User: A proline near the start of a helix sits in the middle of this site on small nuclear ribonucleoprotein E. How do variants of a 70-residue minibinder rank against it?

Target: MNSSHKVQKIMVQPINLIFKFFQSQKRVSIWVFDQTNCHIEGQIIGFDEFMNLVLDKACEVKFKNGKEPKITKIGRILLKGDNITLISPVTESQ

Starting binder: SLRILAERLFRRLTPRGQRRVRNVERIARERGLRYKGMNIKRRGRVLILLFAFEEPDGEYMIFLPKVRLQ

Modelled complex:
Amino acid sequence: MNSSHKVQKIMVQPINLIFKFFQSQKRVSIWVFDQTNCHIEGQIIGFDEFMNLVLDKACEVKFKNGKEPKITKIGRILLKGDNITLISPVTESQ
Amino acid sequence: SLRILAERLFRRLTPRGQRRVRNVERIARERGLRYKGMNIKRRGRVLILLFAFEEPDGEYMIFLPKVRLQ
Repeated sequence: MNSSHKVQKIMVQPINLIFKFFQSQKRVSIWVFDQTNCHIEGQIIGFDEFMNLVLDKACEVKFKNGKEPKITKIGRILLKGDNITLISPVTESQ
Repeated sequence: SLRILAERLFRRLTPRGQRRVRNVERIARERGLRYKGMNIKRRGRVLILLFAFEEPDGEYMIFLPKVRLQ
């Protein structure tokens, strides 16, 4: 990829992407404050202007030095926006 | 080099906030992410910065570092 493409002006509003995840029932990974070895997965079923999120069918995915993560089912959870650092879609496992 | 926040605003952040922004930039460079846009939400001296990036495969992700003004 040549460097000329990185100067392209594309204006995307991140809030619209979050709304799209909500509408499409997309399962997302949520990384929270200073947690580098675990994240929460779930479906966004509600959010507000402060990025507080309600996730359904949520689970905690905790990574260890071993190969397989430890998965703990949670169900429905409220995540305070103040604690959220990254939202990304879940890729299907292979 | 990738700059996702205006220098004048960056310099006003606490050292922790600056590290969080630099960390986003580092991760974005390492993963080849393309910067697509941002929002800022402000509550007093606290900013929630939303940064949208596109992965090489076209999927979007959003970083939301919380930072504080000095």

Model: That proline is the target's P14, close to a strand that pairs with the binder's third strand. All structures and outcomes here are computed, not measured. Each round is compared with the baseline, the best design so far.

User: Does K36W leave the target bound more firmly?

Model: No, less firmly, by prediction. In the binder's first strand, lysine rests against target V12. Tryptophan also reaches target K9 and M11, but binder I62 loses target F21. The added contacts apparently bring no net benefit.

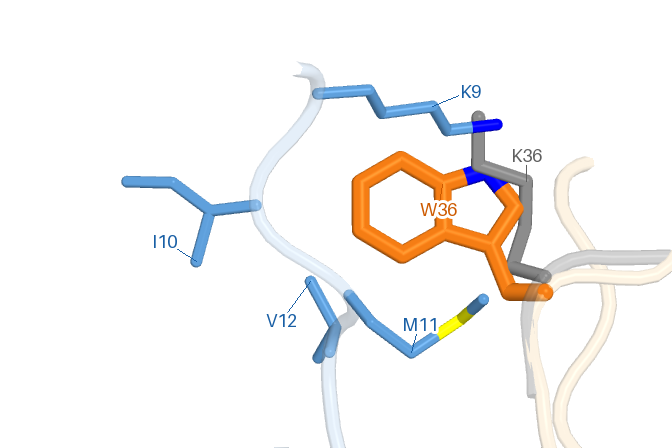
K36W beside target K9 to V12, with the old side chain gray, the new orange and target residues blue. Only one of the repeated predictions is pictured each time, with dashes for its possible hydrogen bonds; a bond that most other predictions lack is treated as absent in the text.

User: Is binding diminished with G37P and L64K?

Model: Yes, predicted binding is greatly diminished. No reliable complex emerges. Binder G37 only grazes the target, whereas loop residue L64 nestles among target M51, I84, L86 and I87. Burying a charge there could be costly, as could proline in the first strand.

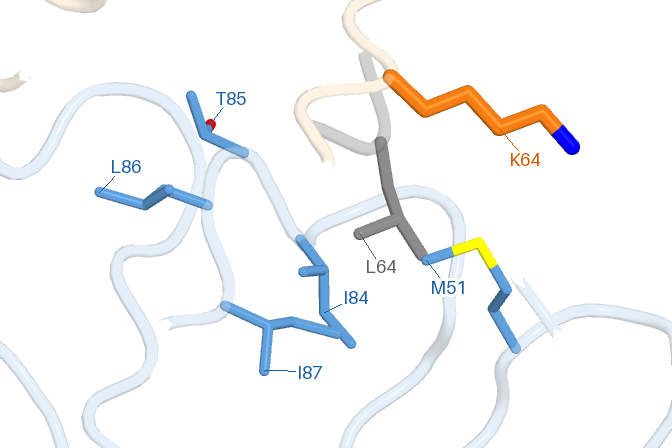
L64K with target M51 and I84 to I87.

User: Is complex formation favoured by L50I with I62V?

Model: It is strongly disfavoured in the model. In the baseline, second-strand L50 touches target P14 and M51, and third-strand I62 meets target P14, L17, I18 and F21. The variant cannot be placed confidently. Both mutations stay hydrophobic, so shape may matter at either position.

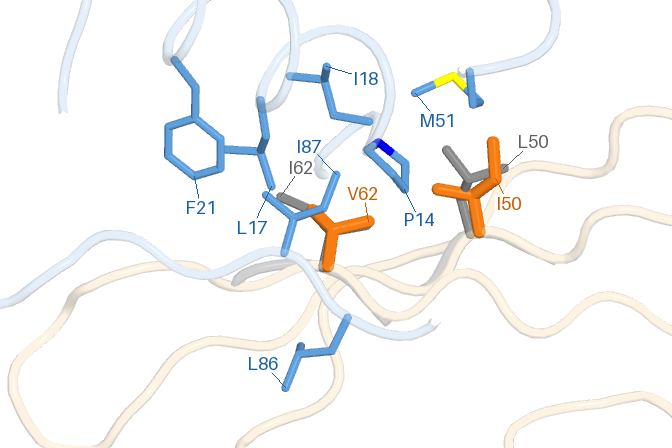
I62V and L50I with target P14, L17, I18, F21 and M51.

User: Do K36I and K66H together hurt or help?

Model: They help predicted binding and enter the baseline. Binder I36 keeps target V12 and adds a backbone hydrogen bond to it. In the fourth strand, histidine touches target G81 and D82, where lysine meets only D82. Some third-strand contacts fall away, and this round cannot divide the credit.

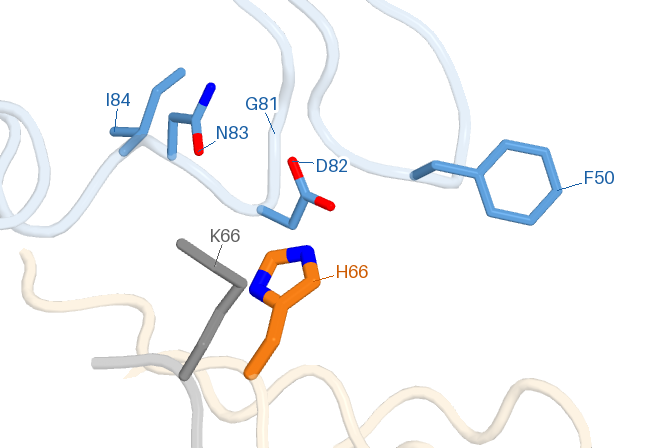
K66H with target F50, G81 and D82.

User: Is the target held more firmly with L50W?

Model: No, the modelled hold is far weaker. Leucine here touches only target P14, and tryptophan adds E49 and M51. However, binder N39 loses its hydrogen bond to target I15, and binder L64 leaves target L86, suggesting that the large ring displaces its neighbours.

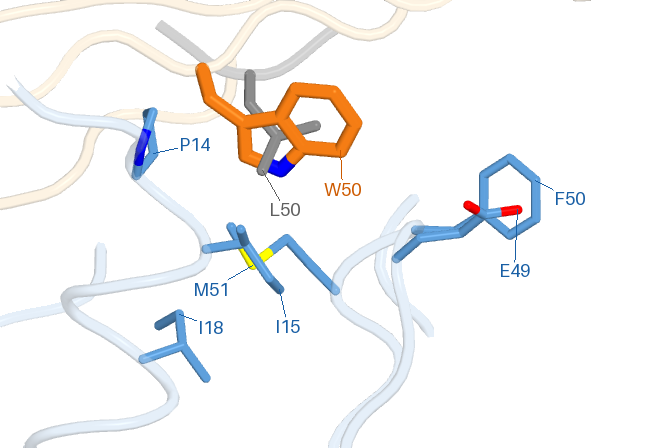
L50W with target P14, I15, E49 and M51.

User: Does L50F diminish binding?

Model: Yes, computed binding drops. Phenylalanine extends beyond target P14 to I15, I18 and M51, while binder E59 loses target T91. Both aromatics touch more than leucine yet fare worse, so space is probably limited.

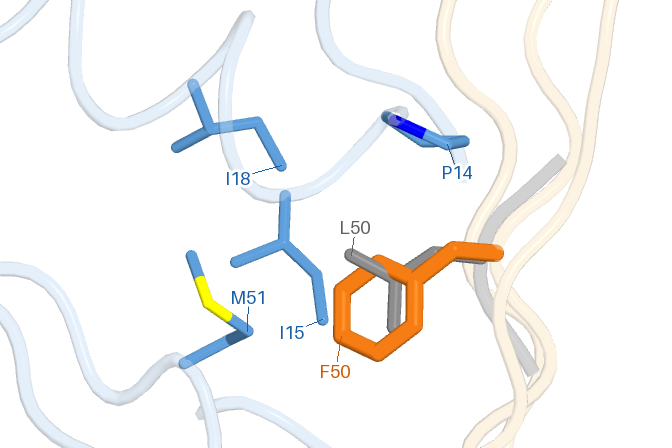
L50F with target P14, I15, I18 and M51.

User: Do N39E and R43Y favour or disfavour the complex?

Model: They are predicted to favour it, and both first-strand mutations are carried forward. Glutamate retains asparagine's contacts with target P14 and I15, including the hydrogen bond to the I15 backbone, and adds Q13. A carboxylate generally suits the start of a helix. Tyrosine lies against target F50, as arginine does, and adds a hydrogen bond to the target's E49 backbone. Either or both could be responsible.

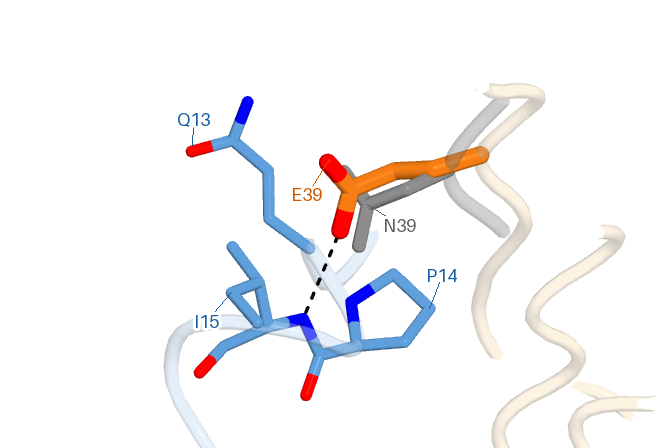
N39E with target Q13, P14 and I15.

User: Say whether L64W with H66K hurts or helps.

Model: It hurts badly in the prediction. Tryptophan reaches target I18 and L53 but gives up leucine's contact with target L86 and the backbone pairing with T85. Lysine trades histidine's hydrogen bond to target G81 for a salt bridge with D82, which apparently cannot offset the losses.

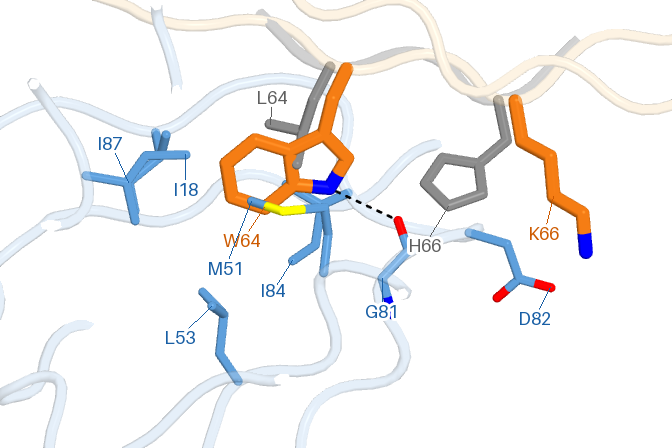
L64W and H66K with target I18, M51, L53, G81 and D82.

User: Would E39F and K41H give a firmer grip?

Model: No, a much looser one is expected. Phenylalanine keeps only target P14, losing Q13 and I15, and its ring cannot replace glutamate's hydrogen bond. Binder position 41 merely brushes target E49 either way, making E39F the likelier cause, though it is not isolated.

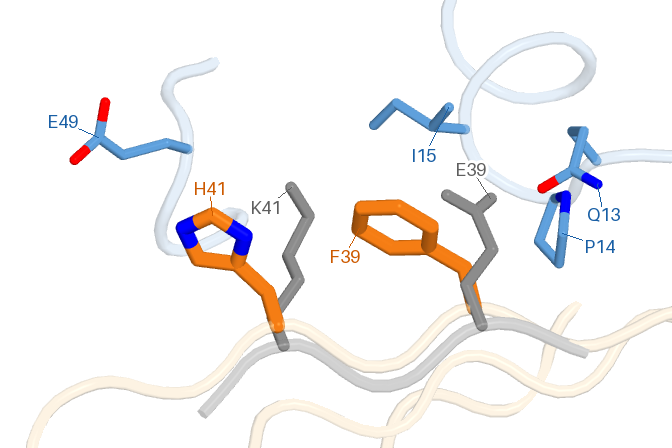
E39F and K41H with target Q13, P14, I15 and E49.

User: Is binding diminished by I48L with A52L?

Model: Yes, sharply, as modelled. In the binder's second strand, position 48 shifts from target F50 to M51, and position 52 spreads from target P14 onto V12 and L17 too. Binder I36 loses its backbone bond to target V12, and binder I62 loses target F21, perhaps because extra bulk wedges the surfaces apart.

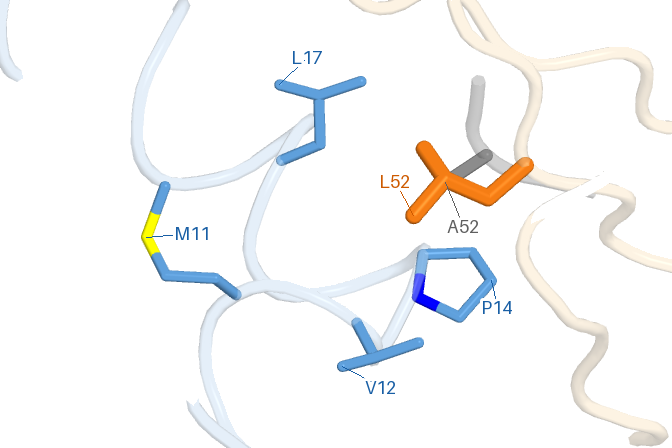
A52L with target V12, P14 and L17.

User: Is the complex favoured by E39K and L64Q?

Model: It is predicted to be disfavoured. Lysine keeps target P14 but loses Q13 and the hydrogen bond to I15. Glutamine preserves the pairing with target T85 and bonds to the M51 and G81 backbones, but retains only I84 of leucine's hydrophobic partners. The new polar contacts seem insufficient compensation.

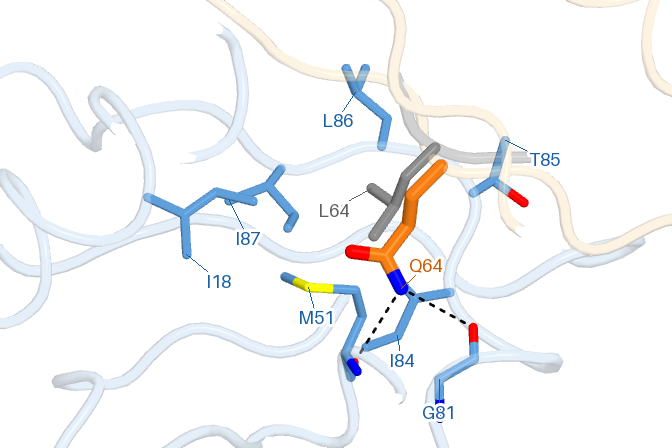
L64Q with target M51, G81, I84 and T85.

User: Do Y43W and I48S help or hurt?

Model: They hurt computed binding severely. Tryptophan stays against target F50 but lacks tyrosine's hydrogen bond to E49, while serine gives up isoleucine's hold on target F50. Binder L64 also slips off target L86 and I87, so the disturbance appears to spread.

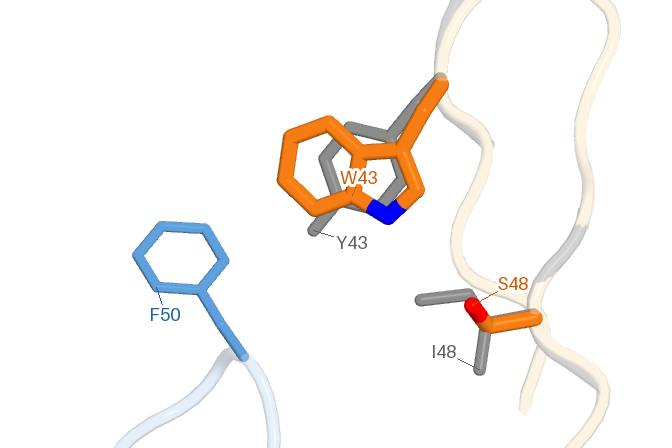
Y43W and I48S with target F50, the old binder overlaid on the new pose.

User: Do A52F and F63M leave the target more firmly bound?

Model: No, far less firmly, by prediction. In the baseline, A52 meets target P14 and third-strand F63 meets target L86. The variant has no dependable pose, so crowding at binder position 52 is plausible but unconfirmed.

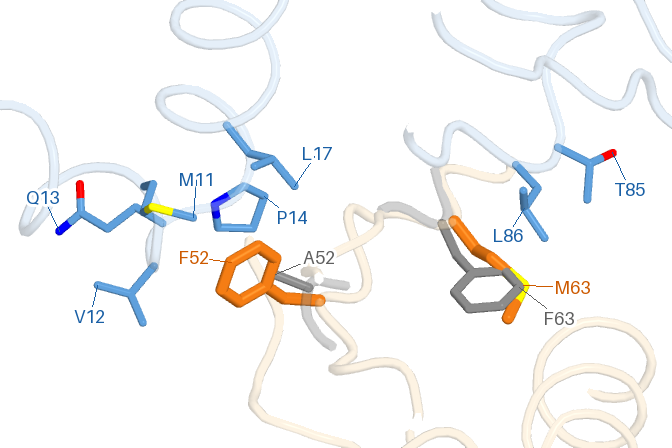
A52F and F63M with target V12, P14, L17 and L86.

User: Is binding diminished in the I62T variant?

Model: Yes, the predicted loss is large. The backbone bond to target I87 survives, but isoleucine's contacts with target L17, I18 and F21 all vanish. Smaller, polar threonine seems unable to cover this hydrophobic helix face.

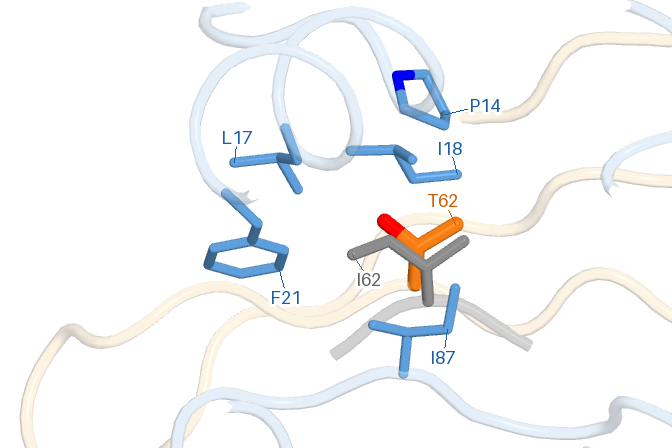
I62T with target L17, I18, F21 and I87.

User: Does I36K favour or disfavour complex formation?

Model: It favours it in the model, so lysine returns to the baseline. It keeps isoleucine's contacts with target V12 and adds a backbone hydrogen bond to M11. Binder A52 and Y60 also gain target V12, and binder L50 regains target M51. This hints that K66H drives the earlier paired gain, although the background now differs.

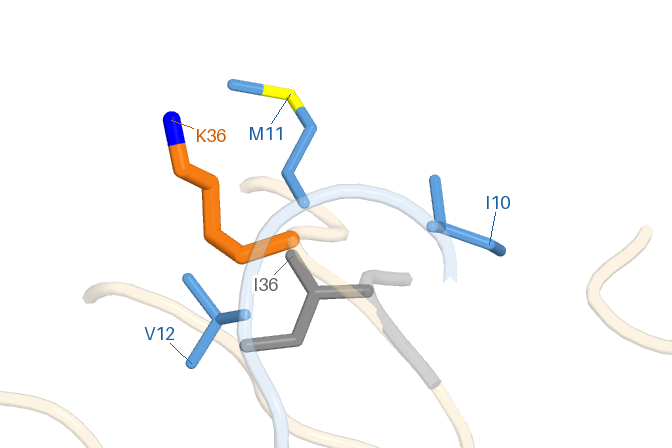
I36K with target I10, M11 and V12.

User: Does R20N hurt or help?

Model: It hurts expected binding greatly. From the binder's second helix, arginine lies against target F33, which the shorter asparagine scarcely reaches. Binder R16 picks up that ring, while binder A52 loses target V12. Arginine's length and flat, charged tip probably suit the aromatic surface.

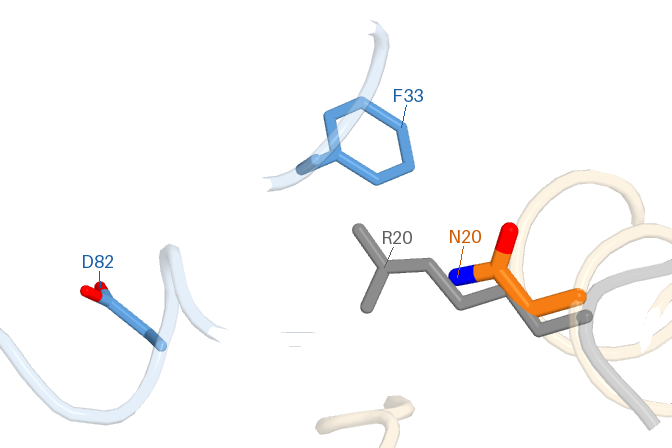
R20N with target F33 and D82.

User: Is the target bound more firmly with R16E and Y60E?

Model: No, about as firmly in the prediction, so the baseline stays. Binder R16 has no stable contact, and glutamate there approaches the like charge of target D34. Third-strand E60 keeps tyrosine's contact with target L17 but loses V12. Binder R20 gains a hydrogen bond to the target's D82 backbone, so gains and losses may cancel.

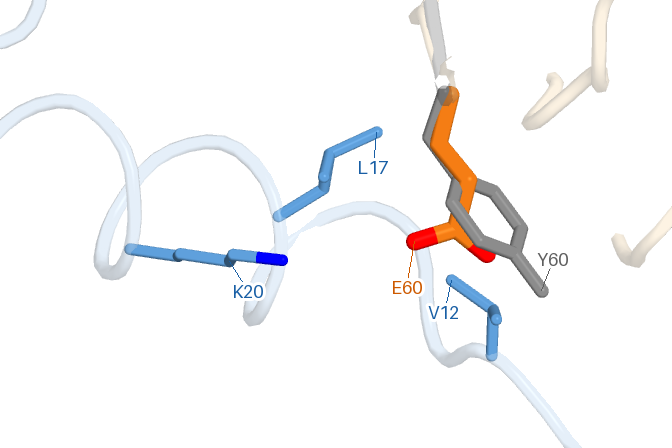
Y60E with target V12, L17 and K20.

User: Which design ranks highest, and what does this target want?

Model: The design with N39E, R43Y and K66H, predicted to bind far better than the start: SLRILAERLFRRLTPRGQRRVRNVERIARERGLRYKGMEIKRYGRVLILLFAFEEPDGEYMIFLPHVRLQ

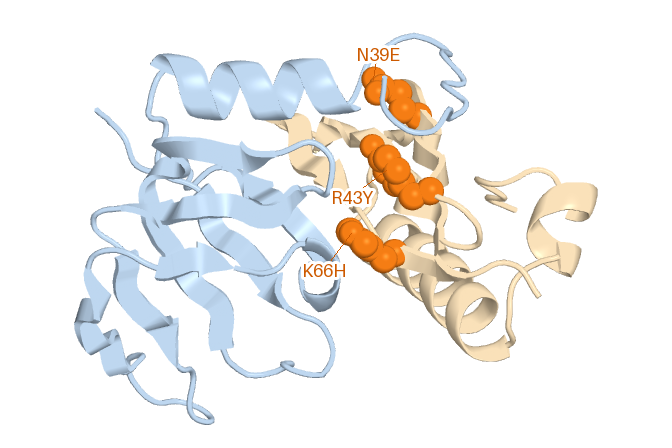
The final complex, with the target pale blue, the binder pale orange and side chains differing from the start as orange spheres.

The predictions favour a closely fitted aliphatic core: binder I62 against target L17, I18 and F21, binder L64 among target M51, I84, L86 and I87, and binder L50 and a small A52 beside target P14. Backbone pairing with target M11, V12, T85 and I87 frames that core.

Around it, they favour binder E39 at the start of the target helix, binder Y43 and I48 on target F50, binder H66 by target G81, binder K36 along target V12, and binder R20 on target F33. Several of these preferences rest only on paired mutations.

They argue against aromatics at binder position 50, polarity at 62 and shortening R20, and probably against bulk at 52 or 64, polarity at 64 and losing the hydrogen bonds at 39 and 43.